Substitutions in a nanobody against a Novosphingobium antibiotic biosynthesis monooxygenase

The target is an antibiotic biosynthesis monooxygenase from Novosphingobium: MTFAKQYVLTAAEDKVTDLKLALLALAIRVRSIPGASGVEVLQDRDDPANFLFIEHWDSAEAHQSGGKLLGKEAFAPIMGAIGAPPKAYSLDSLMD

The starting nanobody and first baseline, numbered sequentially along the chain: EVQLVESGGGLVQAGGSLRLSCVASGIGFIGIVMAWYRQPPGNERDWVATIFSEKAYYADSVKGRFTVSRDNAKNTLYLQMNSLEPEDTATYYCWDMLIDIWGQGTLVTVSS

Backbone model:
Amino acid sequence: MTFAKQYVLTAAEDKVTDLKLALLALAIRVRSIPGASGVEVLQDRDDPANFLFIEHWDSAEAHQSGGKLLGKEAFAPIMGAIGAPPKAYSLDSLMD
Amino acid sequence: EVQLVESGGGLVQAGGSLRLSCVASGIGFIGIVMAWYRQPPGNERDWVATIFSEKAYYADSVKGRFTVSRDNAKNTLYLQMNSLEPEDTATYYCWDMLIDIWGQGTLVTVSS
Repeated sequence: MTFAKQYVLTAAEDKVTDLKLALLALAIRVRSIPGASGVEVLQDRDDPANFLFIEHWDSAEAHQSGGKLLGKEAFAPIMGAIGAPPKAYSLDSLMD
Repeated sequence: EVQLVESGGGLVQAGGSLRLSCVASGIGFIGIVMAWYRQPPGNERDWVATIFSEKAYYADSVKGRFTVSRDNAKNTLYLQMNSLEPEDTATYYCWDMLIDIWGQGTLVTVSS
């Protein structure tokens, strides 16, 4: 059964563009990790400060191993752009 | 591989203080996004606090009373809990959000 990790992120005031760019850059990094099968970066049409970042992984183990390959530098632009704590969900992908 | 171990729980009277620790054991380190959750008896886990590198966020119910911090040299996440109330009684868990691992929890009981 494949694994998905969903993050909900809210941009700080005047940081919507910064967060968008940071998430797109992170998506490129995650897509290159062995075991990552896809990444979706979504912006809420009714609240442009609100984003979803959804990672698809071959397994939960692949996700745990892949997460360790990312350094603090990958997350620094995101940290500088969010205005609320990120929320995270660990999910089974039911349509795979 | 990475294990998170909470400690510092115990029995305390209302108005008292406790400091919880969460240590990455084995070959590991405290990650960039860490959180504290708590599970009151018979209830679901509730969010308490999140630390993202050096920025901290708190649930309204603990704001002003609890402080989350980290010591990267010791691979340790802390939760300082002051002005404890009986409603704070719960098992407290630390969580590494990015690699999705949980500790086994430490029980805090606040008596009136």

All structures and binding effects described here come from computation, and none is an experimental finding.

1. Phe52→Leu with Tyr57→Gln, both in the nanobody's CDR2, is predicted to impair binding. In the baseline, Phe52 rests against the target's Ile78, Met79, Ile82 and Pro86, while Tyr57 covers its Ala84 and Pro85. The variant cannot be placed reliably on the target, so its own contacts are unknown. Leucine is smaller than phenylalanine and glutamine is polar, so the pair plausibly covers this nonpolar surface less well. The baseline stays.

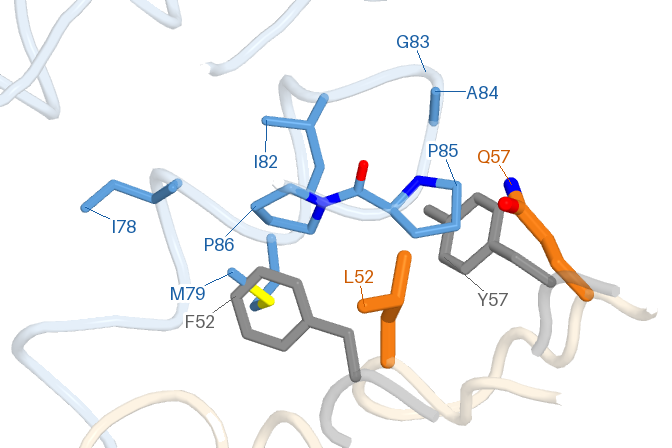
Phe52→Leu and Tyr57→Gln near the target's Ile78, Met79, Ile82, Ala84, Pro85 and Pro86, with old side chains in gray, new ones in orange and target residues in blue. Dashes in these pictures mark polar contacts in a single prediction; the text counts only contacts that most of the models share.

2. Combining Lys55→Thr in CDR2 with Met97→Trp in CDR3 is predicted to destabilize the complex, and neither is kept. Lys55 normally hydrogen-bonds to the backbone of the target's Met79. Met97 lies against the target's Tyr7, Pro86 and Ala88, with its own backbone bonded to Lys5. No dependable pose emerges for the variant. Threonine may be too short for lysine's bond, or a rigid indole may not fit where flexible methionine does.

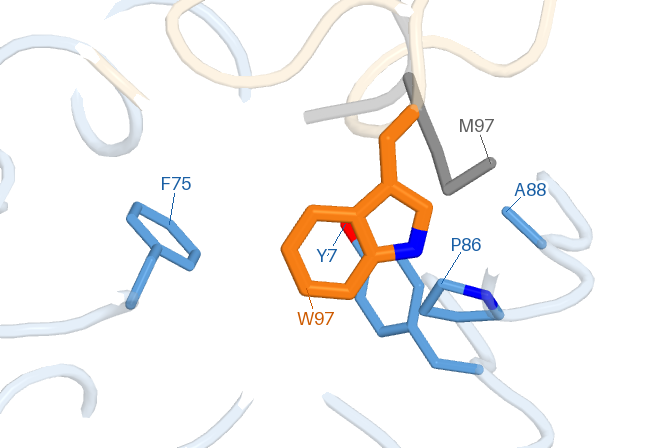
Met97→Trp beside the target's Tyr7, Phe75, Pro86 and Ala88.

3. The CDR2 pair Phe52→His and Ser53→Met is predicted to impair binding. Both original residues touch the target's Met79, and the variant's position on the target is uncertain. Histidine keeps a ring at 52, but a smaller and more polar one, which may suit the hydrophobic surroundings poorly. Methionine also adds length where serine took little room. Either could be responsible, and both are dropped.

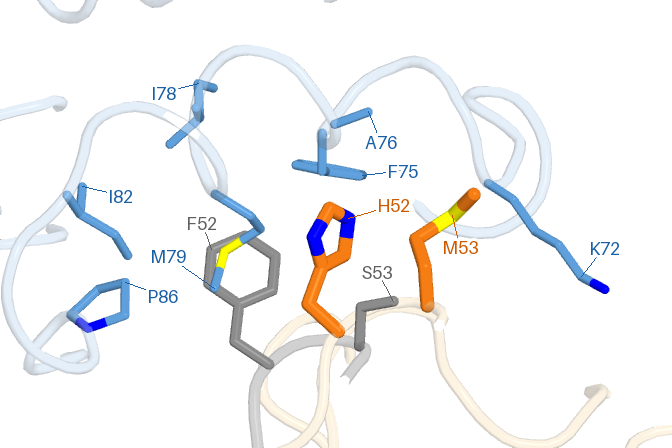
Phe52→His and Ser53→Met with the target's Lys72, Phe75, Ala76, Ile78, Met79, Ile82 and Pro86.

4. With Phe52→Ile and Met97→Tyr, the complex is predicted to be strongly destabilized, so the baseline stands. Phe52 and Met97 both contact the target's Pro86, so this variant disturbs one region from CDR2 and CDR3 at once. It yields no trustworthy binding geometry. Both new side chains are largely nonpolar, which suggests that shape matters here as well as hydrophobicity: a flat ring becomes a branched chain, and a flexible chain becomes a ring.

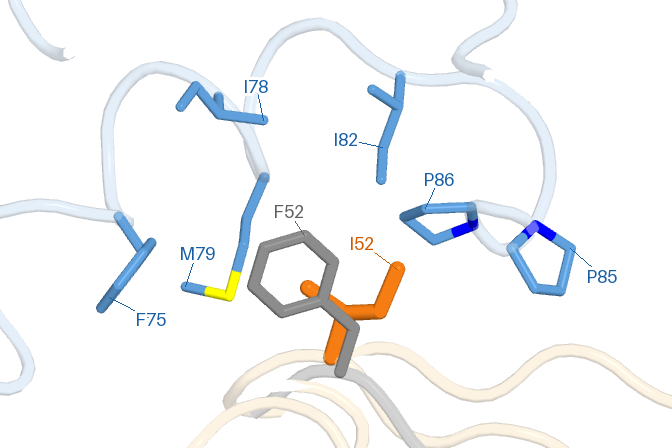
Phe52→Ile near the target's Phe75, Ile78, Met79, Ile82, Pro85 and Pro86.

5. Ile99→Asn and Ile101→Val, both in CDR3, are together predicted to impair binding. Ile99 sits against Gly67 in a target helix and makes a backbone hydrogen bond to Gln64, which Ile101 only grazes. The variant's pose is unresolved. Losing nonpolar surface at the better-engaged position 99 seems the likelier cause, though the pair cannot establish that. Neither substitution carries forward.

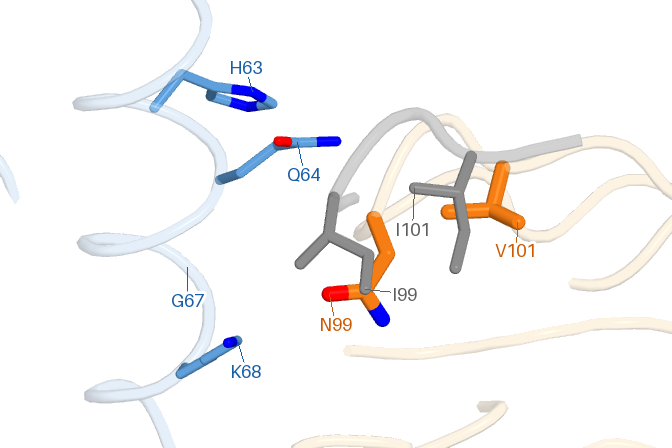
Ile99→Asn and Ile101→Val beside the target's His63, Gln64, Gly67 and Lys68.

6. A variant carrying Ser53→Phe and Met97→Tyr is predicted to destabilize the complex and is set aside. It puts rings where the baseline has a small residue by the target's Met79 and a pliable one by its Tyr7, Pro86 and Ala88. No reliable new contacts can be read. Each variant so far with an aromatic residue at 97 has fared worse, which hints at crowding, but each also has a second substitution.

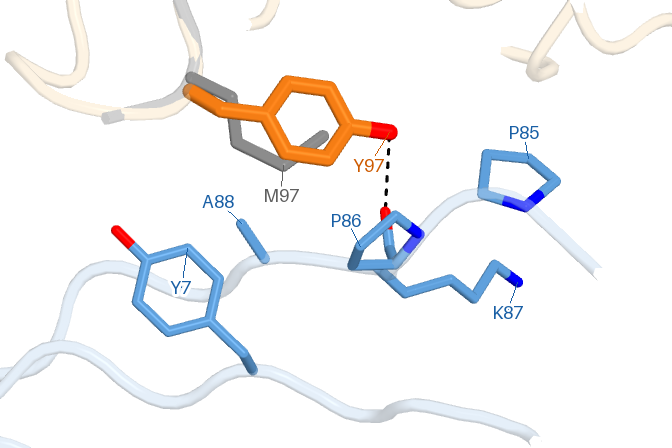
Met97→Tyr with the target's Tyr7, Pro85, Pro86, Lys87 and Ala88.

7. For Ser53→Leu plus Tyr57→Lys in CDR2, binding is predicted to be severely impaired. The variant has no well-defined placement. Lysine would bring a charge to the target's Ala84 and Pro85, which offer no complementary charge in return for the lost tyrosine ring. Leucine, like methionine and phenylalanine before it, makes position 53 larger and more hydrophobic, and that may also contribute. The starting design remains the baseline.

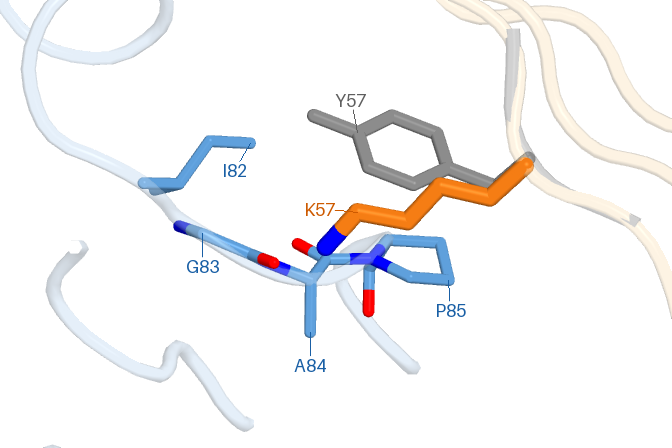
Tyr57→Lys, with the variant laid onto the earlier design's pose, near the target's Ile82, Gly83, Ala84 and Pro85.

8. Ser53→Glu in CDR2 with Leu98→Ile in CDR3 is predicted to improve binding greatly, and this variant becomes the baseline. Where serine touched the target's Met79, glutamate lies along its Lys72, placing an acidic side chain by a basic one. Ile98 preserves leucine's contacts with the target's Tyr7 and Phe75 and its backbone bond to His63. CDR2 appears to settle differently: Phe52 leaves the target's Ile78, Ile82 and Pro86 and gains Ala76. In CDR1, Ile32 adds a contact with the target's Gly71. The charge pairing is an attractive explanation, but a contribution from Ile98 cannot be excluded.

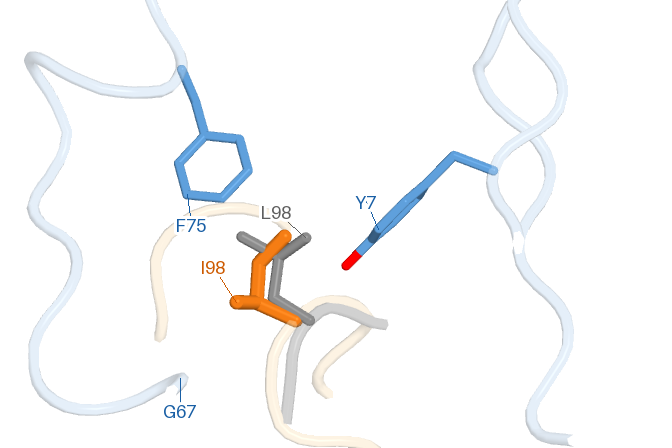
Leu98→Ile beside the target's Tyr7, Gly67 and Phe75.

9. Tyr57→Met in CDR2 and Ile99→Phe in CDR3 are jointly predicted to stabilize the complex, and both are adopted. Met57 keeps tyrosine's contacts with the target's Ala84 and Pro85 and also reaches Ile82, as a flexible nonpolar chain following the loop might. Ile99 lies against the target's Gly67 and Lys68 in the outgoing baseline, and Phe99 extends that coverage to Gln64. Glycine leaves a flat spot on a helix that can suit a ring.

Elsewhere, the nanobody's Val33 meets the target's Met79, and Ile98 gains a backbone bond to Lys5 while leaving Tyr7. The nanobody's Lys55 loses its bond to Met79, so that bond appears dispensable.

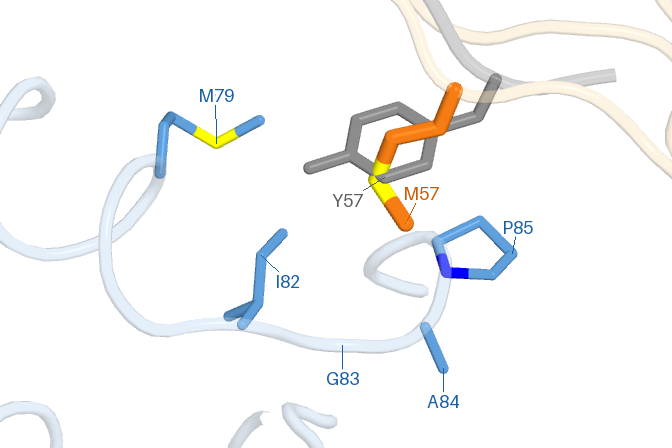
Tyr57→Met with the target's Met79, Ile82, Gly83, Ala84 and Pro85.

10. Ile32→Asp in CDR1 together with Thr50→Leu in CDR2 is predicted to destabilize the complex sharply. Ile32 spans the target's Gly71, Lys72 and Phe75, whereas aspartate retains only Lys72. Leu50 presses against the target's Pro85, which threonine merely brushes. The baseline's salt bridge between Glu53 and the target's Lys72 disappears, as does the backbone bond from Met97 to Lys5. Asp32 might compete for the lysine, or Leu50 might shift the nanobody. The variant is discarded.

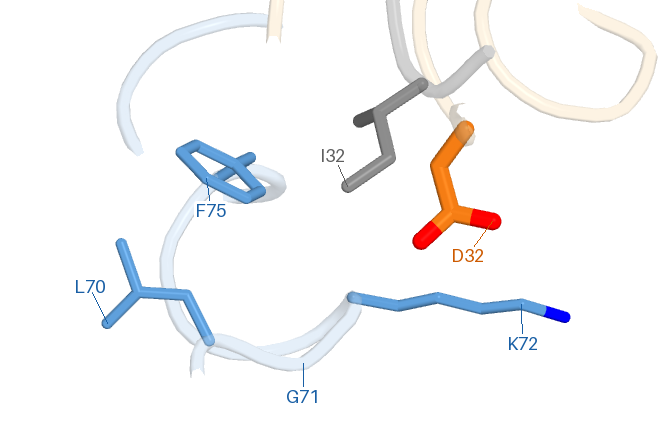
Ile32→Asp near the target's Leu70, Gly71, Lys72 and Phe75.

11. On its own, Ile98→Gln in CDR3 is predicted to improve binding. Glutamine retains isoleucine's backbone bond to the target's Lys5 and its contact with Phe75, and adds a hydrogen bond to the backbone of Gly67. The neighboring Phe99 also gains contact with the target's His63. Glutamine probably suits this site because its methylene groups can lie against a ring while its amide reaches a polar partner. This variant is the new baseline.

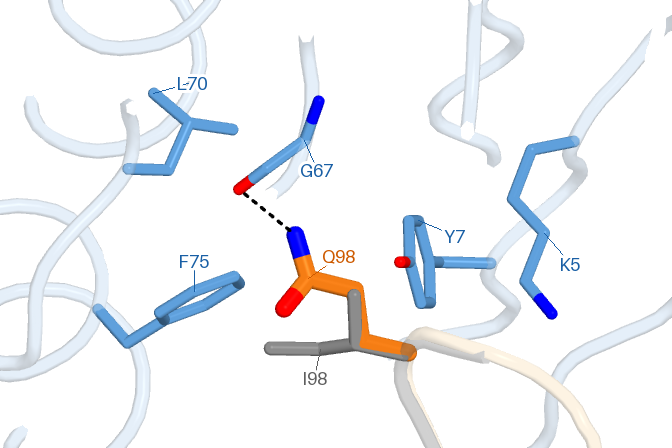
Ile98→Gln with the target's Lys5, Tyr7, Gly67, Leu70 and Phe75.

12. Pairing Glu53→Asn with Phe99→Val is predicted to impair binding heavily, and the baseline is retained. Asparagine is shorter and neutral, so it cannot reproduce Glu53's salt bridge with the target's Lys72. Valine is probably too small to cover the target's His63, Gln64, Gly67 and Lys68 as Phe99 does. The variant has no credible pose, and the predicted loss cannot be divided between the two sites.

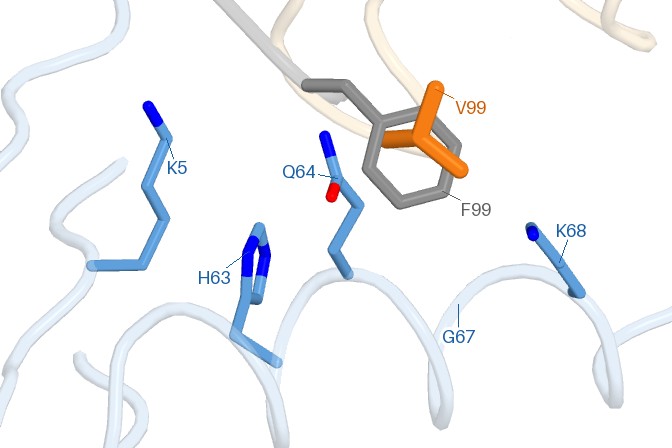
Phe99→Val beside the target's Lys5, His63, Gln64, Gly67 and Lys68.

13. Ile32→Val in CDR1 is predicted to leave binding essentially unchanged. Valine touches the same target residues as isoleucine: Gly71, Lys72 and Phe75. Both side chains are nonpolar and branched close to the backbone, and isoleucine's extra carbon seems to add little. With no clear gain, the baseline keeps Ile32.

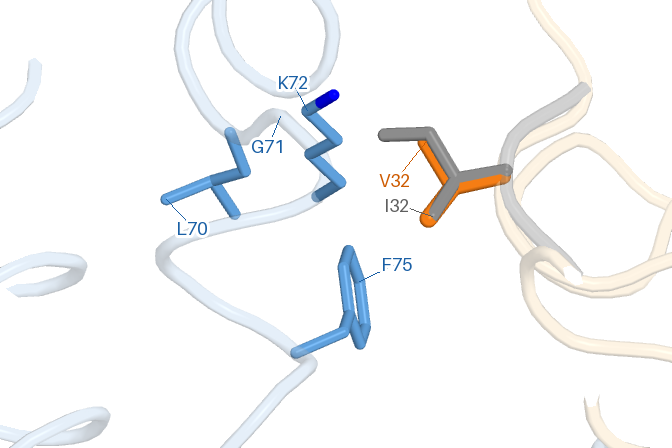
Ile32→Val near the target's Leu70, Gly71, Lys72 and Phe75.

14. The combination of Phe29→Tyr in CDR1 and Met57→Tyr in CDR2 is predicted to destabilize the complex substantially and is not kept. Neither residue at 29 makes a persistent target contact. Met57 follows the target loop from Ile82 through Pro85, while the restored tyrosine loses that stretch and only skims Met79. Glu53's salt bridge with the target's Lys72 also goes. The contacts point to position 57, although an indirect effect of Tyr29 remains possible. Tyrosine did reach this loop in the starting design, so its fit apparently depends on the rest of the interface.

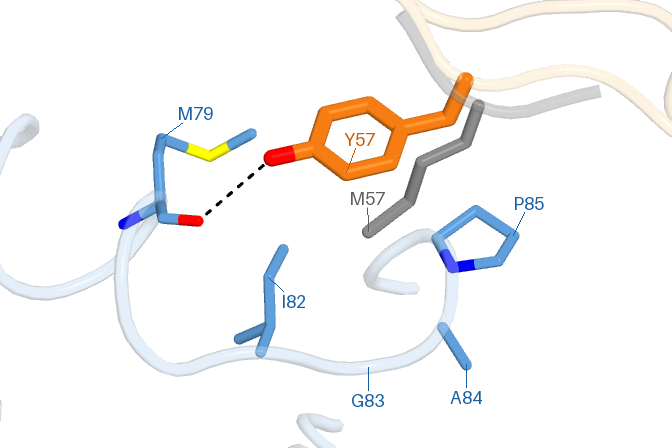
Met57→Tyr with the target's Met79, Ile82, Gly83, Ala84 and Pro85.

15. A large impairment of binding is predicted for Ile32→Tyr alone, so isoleucine stays. Tyrosine still touches the target's Gly71, Lys72 and Phe75, and the differences appear in CDR3. Met97 and Gln98 lose their backbone bonds to the target's Lys5, and Phe99 loses His63, while Asp100 forms a salt bridge with Lys5 instead. Since valine is tolerated at 32, a reasonable inference is that the bulky ring pushes the nanobody out of its preferred position.

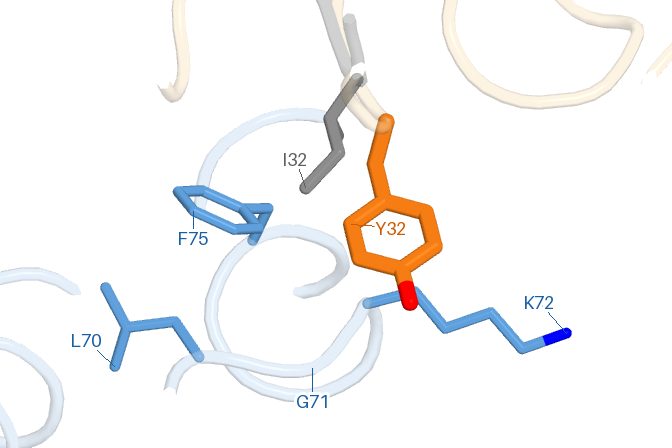
Ile32→Tyr beside the target's Leu70, Gly71, Lys72 and Phe75.

16. Thr50→Leu, this time alone, is predicted to destabilize the complex markedly. Threonine only brushes the target's Pro85 and Pro86, and leucine makes firmer contact with Pro85. However, Met97 and Gln98 lose their backbone bonds to the target's Lys5, and Met97 moves from Tyr7 toward Met79. Asp100 again pairs with Lys5 without rescuing the result. The larger side chain probably acts as a wedge. It could also account for the outcome of variant 10, leaving Asp32's own effect uncertain. Thr50 is retained.

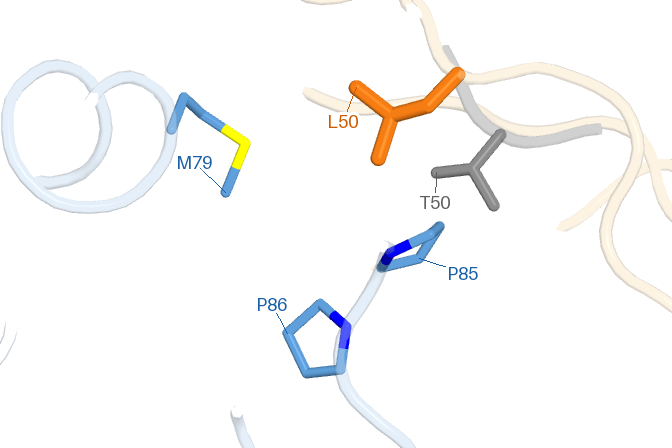
Thr50→Leu near the target's Met79, Pro85 and Pro86.

17. Phe52→His in CDR2 with Trp95→Phe in CDR3 is predicted to impair binding severely. In this baseline, Phe52 nestles among the target's Lys72, Phe75, Ala76 and Met79, and Trp95 touches its Ala88. Both substitutions shrink a ring, histidine adds polarity, and the variant's placement is too uncertain to interpret. Every replacement of Phe52 has accompanied a predicted loss, though always alongside another substitution. The baseline is unchanged.

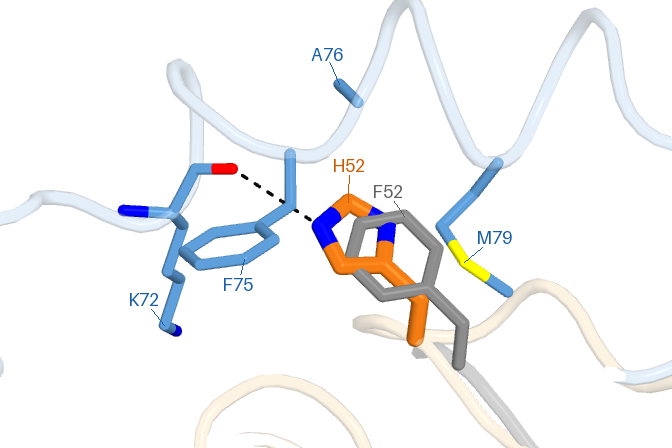
Phe52→His with the target's Lys72, Phe75, Ala76 and Met79.

18. The single substitution Phe99→Tyr in CDR3 is predicted to destabilize the complex and is not adopted. Phenylalanine covers the target's His63, Gln64, Gly67 and Lys68, but tyrosine keeps only Gln64. The adjacent Gln98 also loses contact with the target's Phe75. The only chemical difference is a hydroxyl, which presumably needs space or a polar partner and so draws the ring away from the helix.

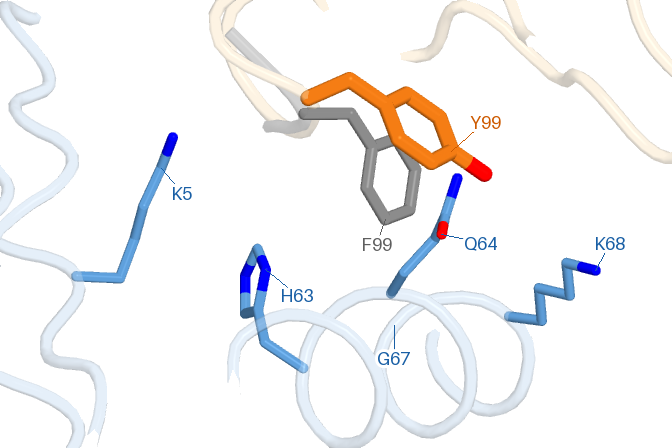
Phe99→Tyr beside the target's Lys5, His63, Gln64, Gly67 and Lys68.

The best design overall is variant 11, which differs from the start by Ser53→Glu, Tyr57→Met, Leu98→Gln and Ile99→Phe. It is predicted to bind much better than the starting nanobody, with a confidently modelled interface.

Its sequence is: EVQLVESGGGLVQAGGSLRLSCVASGIGFIGIVMAWYRQPPGNERDWVATIFEEKAMYADSVKGRFTVSRDNAKNTLYLQMNSLEPEDTATYYCWDMQFDIWGQGTLVTVSS

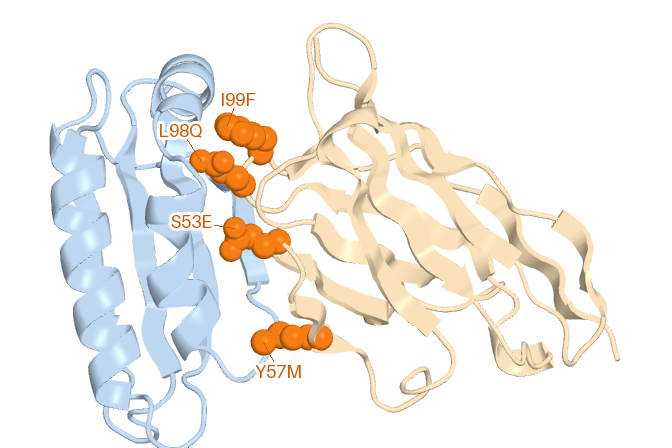
The whole final complex, with the target in pale blue, the nanobody in pale orange and side chains that differ from the start as orange spheres.

Against this target, the predictions favor close nonpolar contact supported by well-placed polar bonds. Along the target's helix from Lys72 to Met79, they favor a compact branched residue at nanobody position 32 (isoleucine or valine), phenylalanine at 52, and glutamate at 53 to pair with Lys72. On the target's Ile82 to Pro85 loop, they favor flexible methionine at 57, with the framework's Trp47 against Pro85 and a small threonine at 50. In CDR3, they favor methionine at 97 by the target's Tyr7 and Pro86, glutamine at 98 bonding to its Gly67 backbone, and phenylalanine at 99 across its His63 to Lys68 helix. Trp95 and Asp100 complete this side at the target's Ala88 and Ser90.

The backbone bonds from positions 97 and 98 to the target's Lys5 appear worth preserving, since variants that trade them for an Asp100 salt bridge are predicted to bind much worse. The clearest things to avoid, each tested alone, are tyrosine at 32, leucine at 50 and tyrosine at 99. The predictions also lean against replacing Phe52, against rings at 97, against hydrophobic or neutral residues in place of Glu53, and against glutamine or lysine at 57, though that evidence comes only from paired substitutions.